# Fitting a nanobody to the mixed surface of a response regulator

A surface that mixes oily side chains with charged ones sets a binder two tasks at once. Covering leucine, valine and methionine can drive association, but covering an aspartate or arginine strips away its water, a cost that usually has to be repaid with a polar partner. Our target, a response regulatory domain-containing protein, presents this mixture across its helices and neighboring loops.

Target sequence: MDHVDHVMIVDDDREIRALAGNFLKKNGLAVTLAADGRQMRSLLESLSVDLIVLDIMMPGDDGLVLCRELRSGKPRRIPLLLLTARSDDMDRVIGLEMGADDYLVKPFSVIELLARLQALVRREPAGTTRLS

Starting nanobody: QVQLVETGGGLVQAGGSLRLSCVASGGTFSIDAMGWFRQAPGKERDFVAGIIWSSGKTYYQDSVKGRFTISRDNAKNTVYLQMNSLKPEDTAVYYCKAIITYPSRPPRLARVWGRGTLVTVSS

Here is the predicted structure of the unmutated complex.
């Protein structure tokens, strides 16, 4: 029985959440949407997710603060892909130093998003590539 | 309330060198990262180099690797950019950027820019 990988998308832009979410669902992923850090924290208390896509530049909770939270505390480490603006190369760099696994610059194609998420899923804890 | 002040810009001949400095000051804060961006006339502001404050790890735009060196002085809250082998295409206004954290509950992150310093490289 194959597992369905579950992605959480954290972005304050409703249209980005819908477009990316619908595309990923059509391509075999389960998707949960969060509009901000409060929703992200609440959903993670009750849901198990395999990956997180996190927009750095959100109103309210700063995405770098959320990145720091996701990498501190609990032992479970969820793969993390950051969404960044082209003009914020320093935010991208510090996010990677804080432990983000990859990044993607806005604007992005949903095809590129899927490819990066699939690469992160293939990085199992022992470095084993999954084959089906 | 943190302010960044750049110094060290000026006119230099191609092949020459300049050293830029940027001091962060104003109240109580910690520095997460500092770096340099540049903007040539009619172009977007581009990343040049960055340094992670805690680790000292550095990052460079490809076009400046081997010619530019970023460094820091933790005690002075200062970042430096040593620019060697300068070319006319390096002509730009150079801006300092800092990512800082104010010690509040919860901690508040801020992104701060300097006013810029002009670097002109003549052929």
């Amino acid at each position: 029985m194959d597992h369905v990988d579950h992605v959480m998308i954290v972005d304050d832009d409703r249209e980005i959440r819908a477009l990316a979410g619908n595309f990923l669902k059509k391509n075999g992923l389960a998707v949960t949407l969060a509009a901000d850090g409060r929703q992200m924290r609440s959903l993670l208390e009750s849901l198990s997710v395999d990956l997180i896509v996190l927009d750095i530049m959100m109103p309210g909770d700063d995405g770098l603060v959320l990145c720091r939270e996701l990498r501190s505390g609990k032992p479970r480490r969820i793969p993390l892909l950051l969404l960044t603006a082209r003009s914020d190369d320093m935010d991208r760099v510090i996010g990677l130093e804080m432990g983000a696994d990859d990044y993607l610059v806005k604007p992005f194609s949903v095809i590129e998003l899927l490819a990066r998420l699939q690469a992160l899923v293939r990085r199992e804890p022992a470095g084993t590539t999954r084959l089906s | 309330q943190v302010q960044l002040v750049e110094t060290g810009g000026g006119l230099v001949q191609a092949g020459g060198s300049l050293r830029l400095s940027c001091v962060a000051s104003g109240g109580t804060f910690s520095i997460d990262a500092m770096g340099w961006f540049r903007q040539a006339p009619g172009k977007e502001r581009d990343f040049v180099a960055g340094i992670i404050w805690s680790s000292g790890k550095t990052y460079y735009q490809d076009s400046v690797k081997g010619r530019f060196t970023i460094s820091r002085d933790n005690a002075k809250n200062t970042v430096y950019l040593q620019m060697n082998s300068l070319k006319p295409e390096d002509t730009a206004v150079y801006y300092c950027k800092a990512i800082i954290t104010y010690p509040s509950r919860p901690p508040r992150l801020a992104r701060v820019w300097g006013r810029g310093t002009l670097v002109t490289v003549s052929s």

All the structures here are models, so every effect on binding is a prediction and not a measurement. Residues are numbered sequentially along each chain, with no antibody numbering scheme.

In the starting model, the binder's framework residues F37 and F47 rest against target M90, while I52 and Y59 of CDR2 cover target V93. Salt bridges link binder D32 to target R68, binder K57 to target E97, binder K97 to target D88, and binder R111 to target D62 and D91.

Each candidate is compared with the current lead, which is initially this starting design. All changes are made in the binder.

## CDR1 and the target helices

G35→V, in CDR1, is predicted to be strongly deleterious. The glycine only grazes target M90, and with valine in its place the model finds no reliable binding arrangement. There are no new contacts to inspect, but a branched side chain may crowd M90 or disturb the nanobody's own packing. Glycine stays.

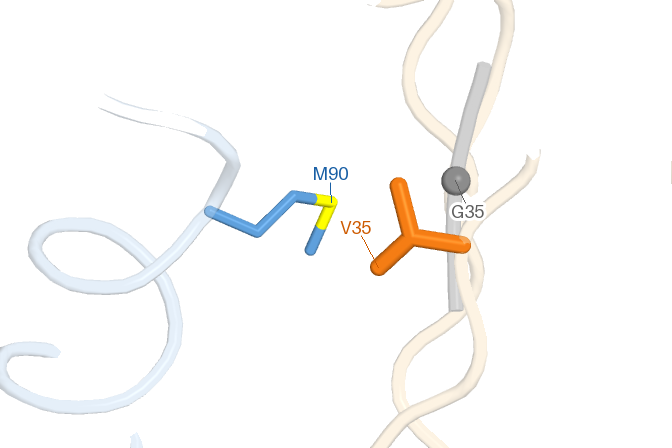
G35→V beside target M90, with the old side chain in gray, the new one in orange and target residues in blue. Dashes in these pictures mark polar contacts in a single prediction; the text counts only contacts that most of the models share.

A33→G, also in CDR1, is expected to enhance affinity. Alanine and glycine both make only glancing contact with target M90 and I94, so the contacts do not explain the gain. Removing the methyl group may relieve slight crowding or give the backbone more freedom. This candidate becomes the current lead.

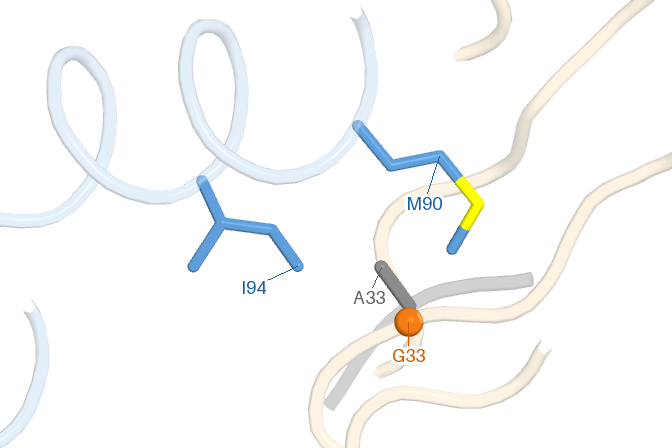
A33→G with target M90 and I94.

Next door, D32→F ranks worse. The aspartate forms a salt bridge with target R68, whereas phenylalanine lies against R68, I94 and M98. An aromatic ring is a reasonable partner for arginine and for nonpolar side chains, but this one apparently gains too little to pay for the lost charge pair. The current lead keeps D32.

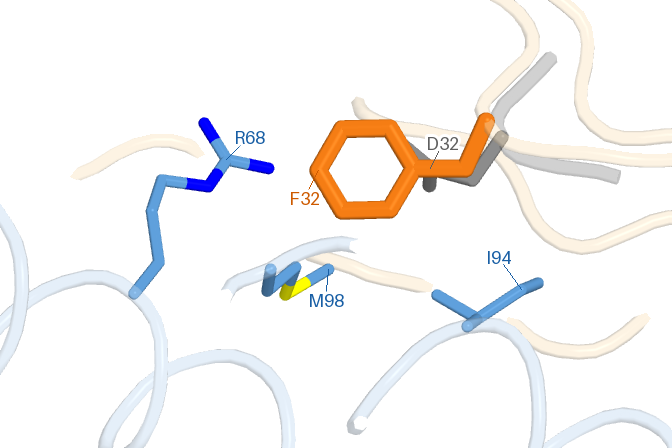
D32→F with target R68, I94 and M98.

## CDR3, CDR1 and the charges around them

The CDR3 change P107→R is predicted to be neutral. Proline just brushes target V65. Arginine reaches target D61, its backbone hydrogen-bonds to that of target D62, and neighboring binder R108 engages target G60.

However, the new positive charge sits near target R41, and binder I99 loses contact with target L64. The gains and costs may simply cancel, and the change is not carried forward.

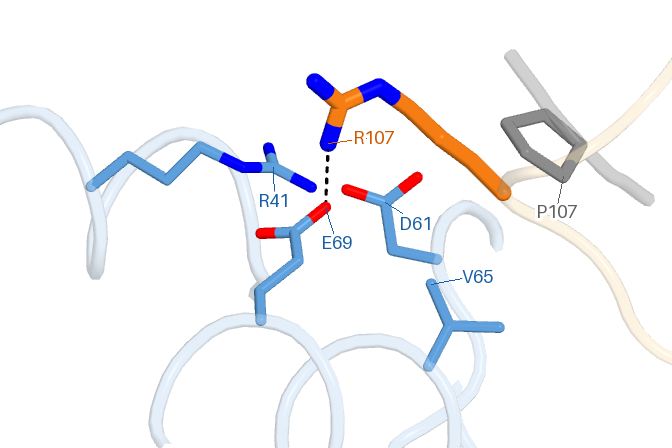
P107→R with target R41, D61, V65 and E69, the old binder laid onto the new pose.

K97→Q, at the base of CDR3, is expected to reduce affinity. Lysine does two jobs here: its hydrocarbon stem lies against target M90, and its charged tip pairs with target D88. Glutamine keeps the M90 contact but cannot form the salt bridge, which is the likely reason for the decline. Lysine is retained.

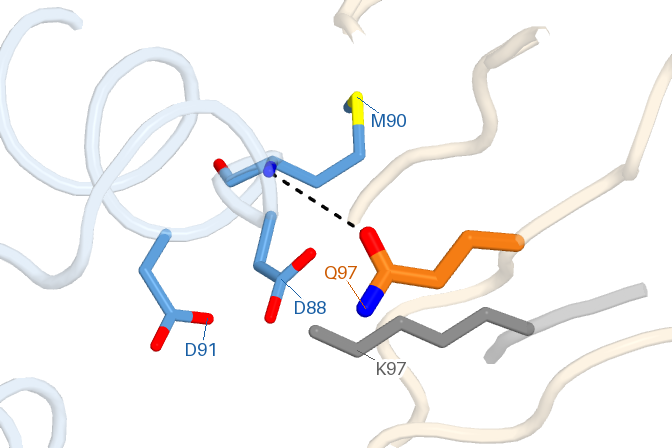
K97→Q with target D88, M90 and D91.

Back in CDR1, G33→R ranks worse than the current lead. Where glycine hardly meets M90 and I94, arginine forms salt bridges with target D62 and D91 and touches target L64. Those look attractive, but the whole binder shifts. Binder I52 leaves target V93, binder I99 leaves target L64 and M90, and binder D32 ends up near the like charge of target D62.

Together with the alanine result, this suggests that position 33 is best left small, so G33 remains.

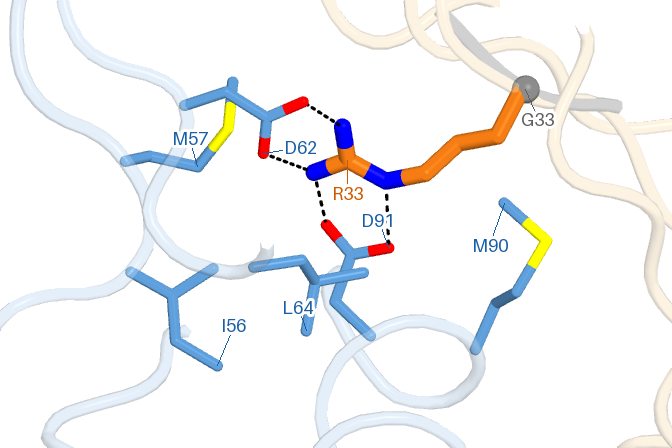
G33→R with target I56, M57, D62, L64, M90 and D91, the old binder laid onto the new pose.

A large drop in affinity is expected from T101→I in CDR3. Threonine hydrogen-bonds to target R68, and the isoleucine variant yields no trustworthy model of the complex. Isoleucine is similarly branched but bulkier and has no hydroxyl, so it may put a nonpolar group where R68 needs a polar partner. The change is dropped.

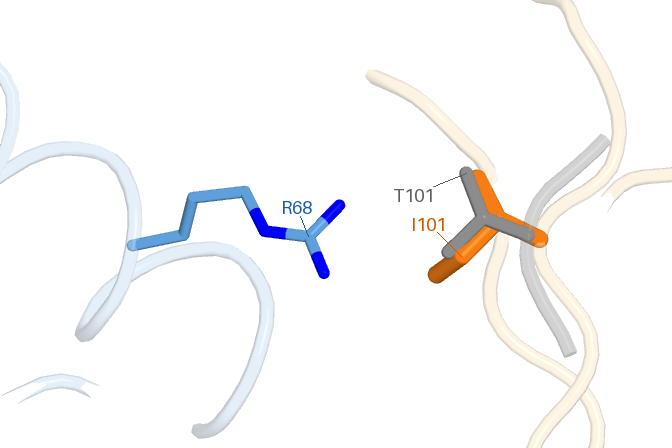
T101→I beside target R68.

K97→I ranks far worse. Lysine's contacts with target D88 and M90 give way to a complex that cannot be placed with confidence. Like glutamine, isoleucine lacks the positive charge, and it also branches close to the backbone and offers nothing polar to the nearby aspartates. Both results point to a need for a long, positive side chain, and K97 stays.

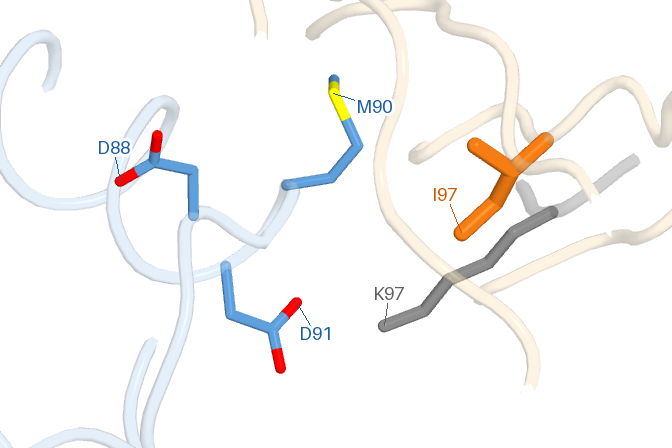
K97→I with target D88, M90 and D91.

## CDR2 against target V93

Y59→V is predicted to be deleterious. Both tyrosine and valine contact target V93, so no partner is lost outright. The broad ring probably covers this part of the helix more fully than a short side chain can, though the contacts alone do not settle it.

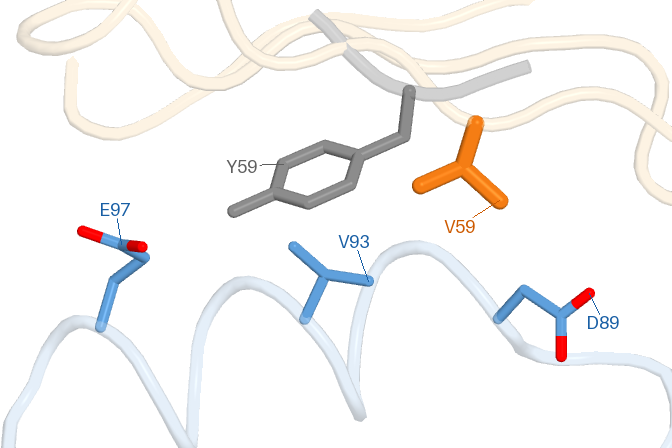
Y59→V with target D89, V93 and E97.

With Y59→D, affinity is again expected to fall. Aspartate trades the tyrosine's packing against V93 for marginal contact with target R92 and V93. Nearby, binder F47 slips from target D89 and M90 onto D88, and binder K97 gains a salt bridge with target D89.

That extra charge pair does not appear to make up for the lost packing. Both replacements are smaller than tyrosine, which the current lead keeps.

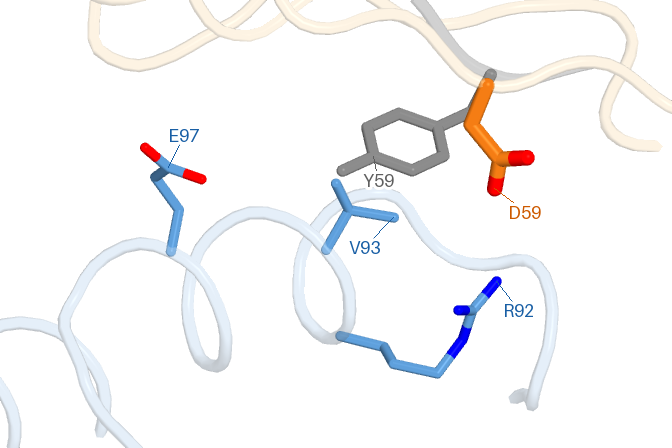
Y59→D with target R92, V93 and E97.

## The patch around target L64 and V65

D32→W ranks better and becomes the current lead, carrying G33 with it. The salt bridge to target R68 disappears, and tryptophan spreads across target L64, V65, R68, I94 and M98, while binder I99 gives up its contact with L64.

Phenylalanine sacrificed the same salt bridge but did not reach L64 or V65. The comparison suggests that aromatic character alone is insufficient, and that the ring must span enough of the patch to justify losing the charge.

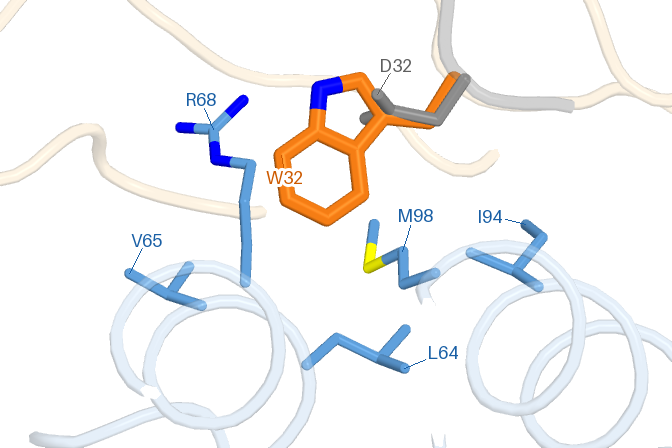
D32→W with target L64, V65, R68, I94 and M98.

In CDR3, L109→F is predicted to be highly deleterious. Phenylalanine touches the same target residues as leucine, namely D62, L64 and V65, but binder W32 loses its hold on L64 and V65. New polar contacts, from binder Y59 to target E97, binder K97 to target D91 and binder R111 to the backbone of target I56, do not rescue the candidate.

Positions 32 and 109 share one patch, and two bulky rings may be competing for it. Leucine stays.

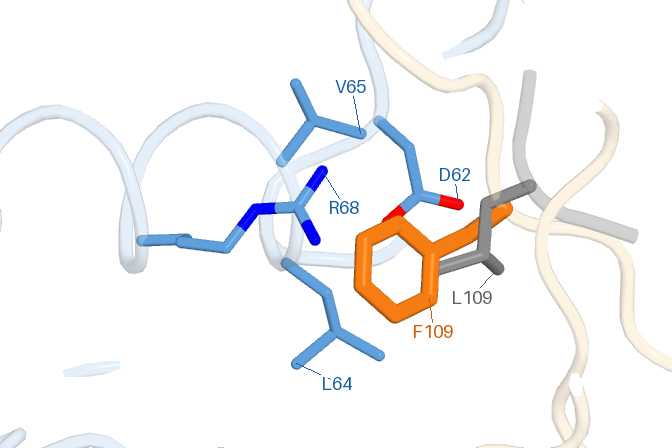
L109→F with target D62, L64, V65 and R68.

P107→R, now made alongside W32, is predicted to be beneficial. As before, arginine lies against target D61, makes a backbone hydrogen bond with target D62 and sits near target R41. This time it also forms a salt bridge with D61 and packs against V65, which proline only grazes. These additions seem to outweigh the contacts that binder W32 loses with target I94 and binder I52 loses with target V93 and I94.

The earlier, neutral attempt differs only at position 32, so the value of a change can depend on the rest of the binder. R107 joins the current lead.

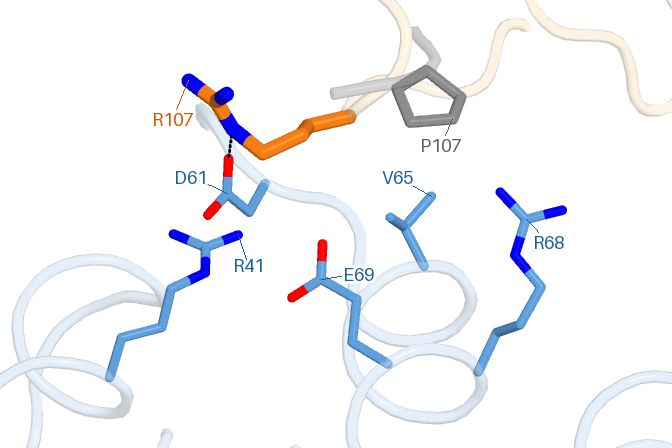
P107→R with target R41, D61, V65, R68 and E69.

## From target E97 across to R68

K57→A, in CDR2, ranks about level with the current lead. Lysine's salt bridge to target E97 shrinks to a faint contact. Binder W32 and I52 regain their packing around target V93 and I94, while binder K97 loses target M90 and binder R107 loses target V65. The salt bridge may be worth little, or the repacking may offset its loss. The change is not adopted.

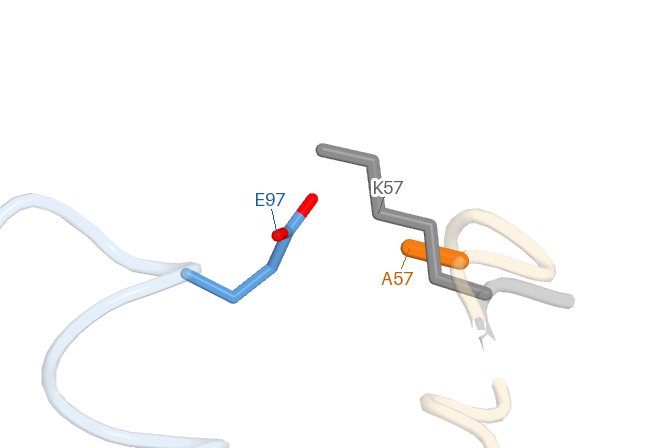
K57→A beside target E97.

W32→E is expected to reduce affinity. Glutamate restores a salt bridge with target R68 but gives up the tryptophan's coverage of target L64, V65 and M98. Binder I99 picks up target I94, and binder R107 loses V65. As with aspartate, pairing with R68 seems to be worth less than covering the wider patch, so W32 is kept.

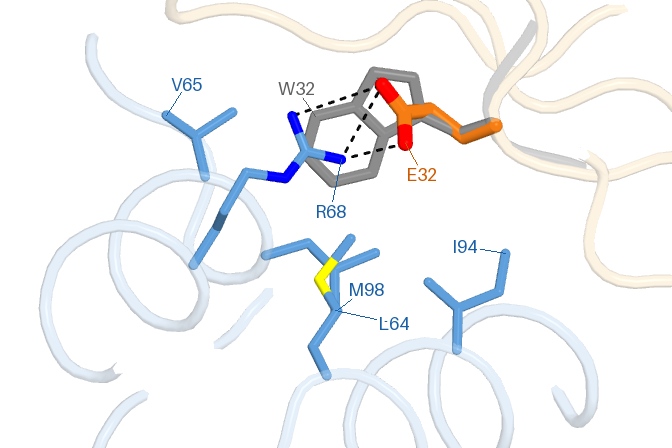
W32→E with target L64, V65, R68, I94 and M98.

For K57→Q, the predicted effect is neutral. Glutamine scarcely reaches target E97, and binder R107 again loses target V65. The compensating packing seen with alanine is absent, which strengthens the inference that this salt bridge contributes little, perhaps because water solvates both charges about as well. K57 stays by default.

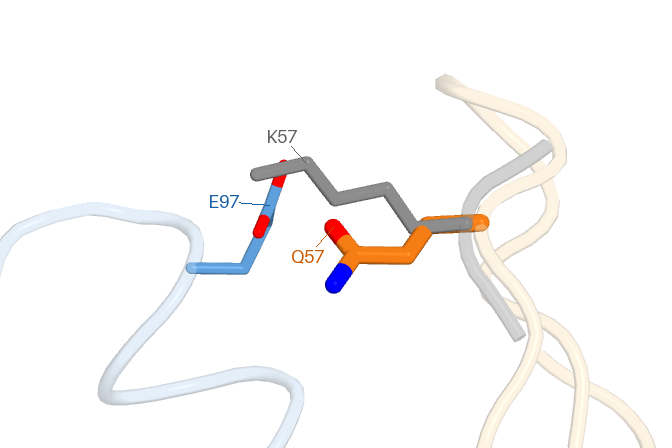
K57→Q beside target E97.

L109→D ranks much worse. Aspartate gains a salt bridge with target R68 and a backbone hydrogen bond to target D62, but it abandons leucine's contacts with L64 and V65 and brings a negative charge close to D62. Binder R107 also loses V65, although binder I52 and I99 gain target I94.

Taken with the phenylalanine result, this suggests that the position needs a nonpolar side chain of moderate size. Leucine is retained.

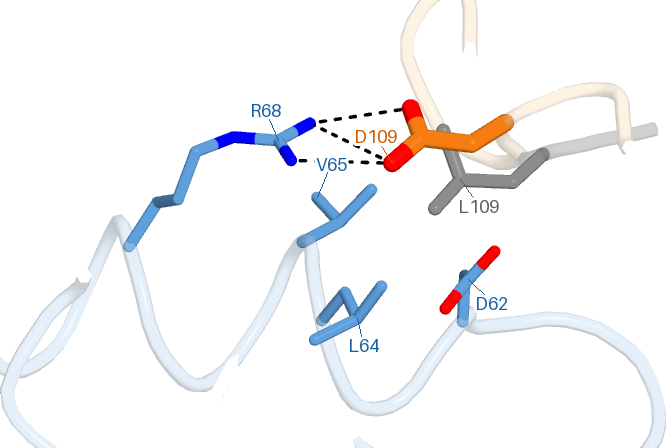
L109→D with target D62, L64, V65 and R68.

## What this target wants from a binder

The best design overall carries D32→W + A33→G + P107→R. It ranks far better than the starting nanobody, and its interface is modeled with confidence.

Final sequence: QVQLVETGGGLVQAGGSLRLSCVASGGTFSIWGMGWFRQAPGKERDFVAGIIWSSGKTYYQDSVKGRFTISRDNAKNTVYLQMNSLKPEDTAVYYCKAIITYPSRPRRLARVWGRGTLVTVSS

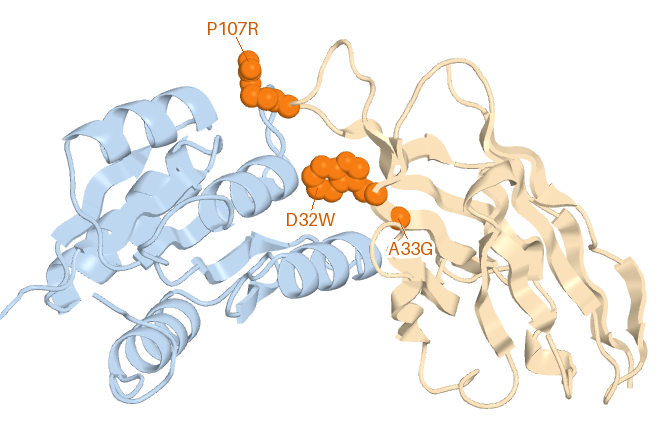
The whole final complex, with the target in pale blue, the binder in pale orange and the side chains that differ from the start as orange spheres.

The predictions favor broad, well-fitted coverage of the target's nonpolar surface. Binder position 32 does best with tryptophan spanning target L64, V65, R68 and M98, with leucine beside it at 109 and tyrosine at 59 over target V93. Glycine is preferred at binder positions 33 and 35, close to target M90. Binder F37, F47 and I99 also contact that methionine, though none is varied here.

Among polar contacts, the models favor binder K97 facing target D88 and a hydrogen-bonding threonine at binder position 101 for target R68. Arginine at binder position 107, paired with target D61, helps once W32 is present. Binder R111 bridges target D62 and D91 but is untested, and binder position 57 tolerates losing its charge.

The predictions argue against adding bulk at 33 or 35, removing the charge at 97 or the hydroxyl at 101, shrinking the ring at 32 or 59, and putting phenylalanine or an acid at 109. On this surface, a new salt bridge is expected to be a poor trade when it costs the binder its cover of target L64, V65 or M90.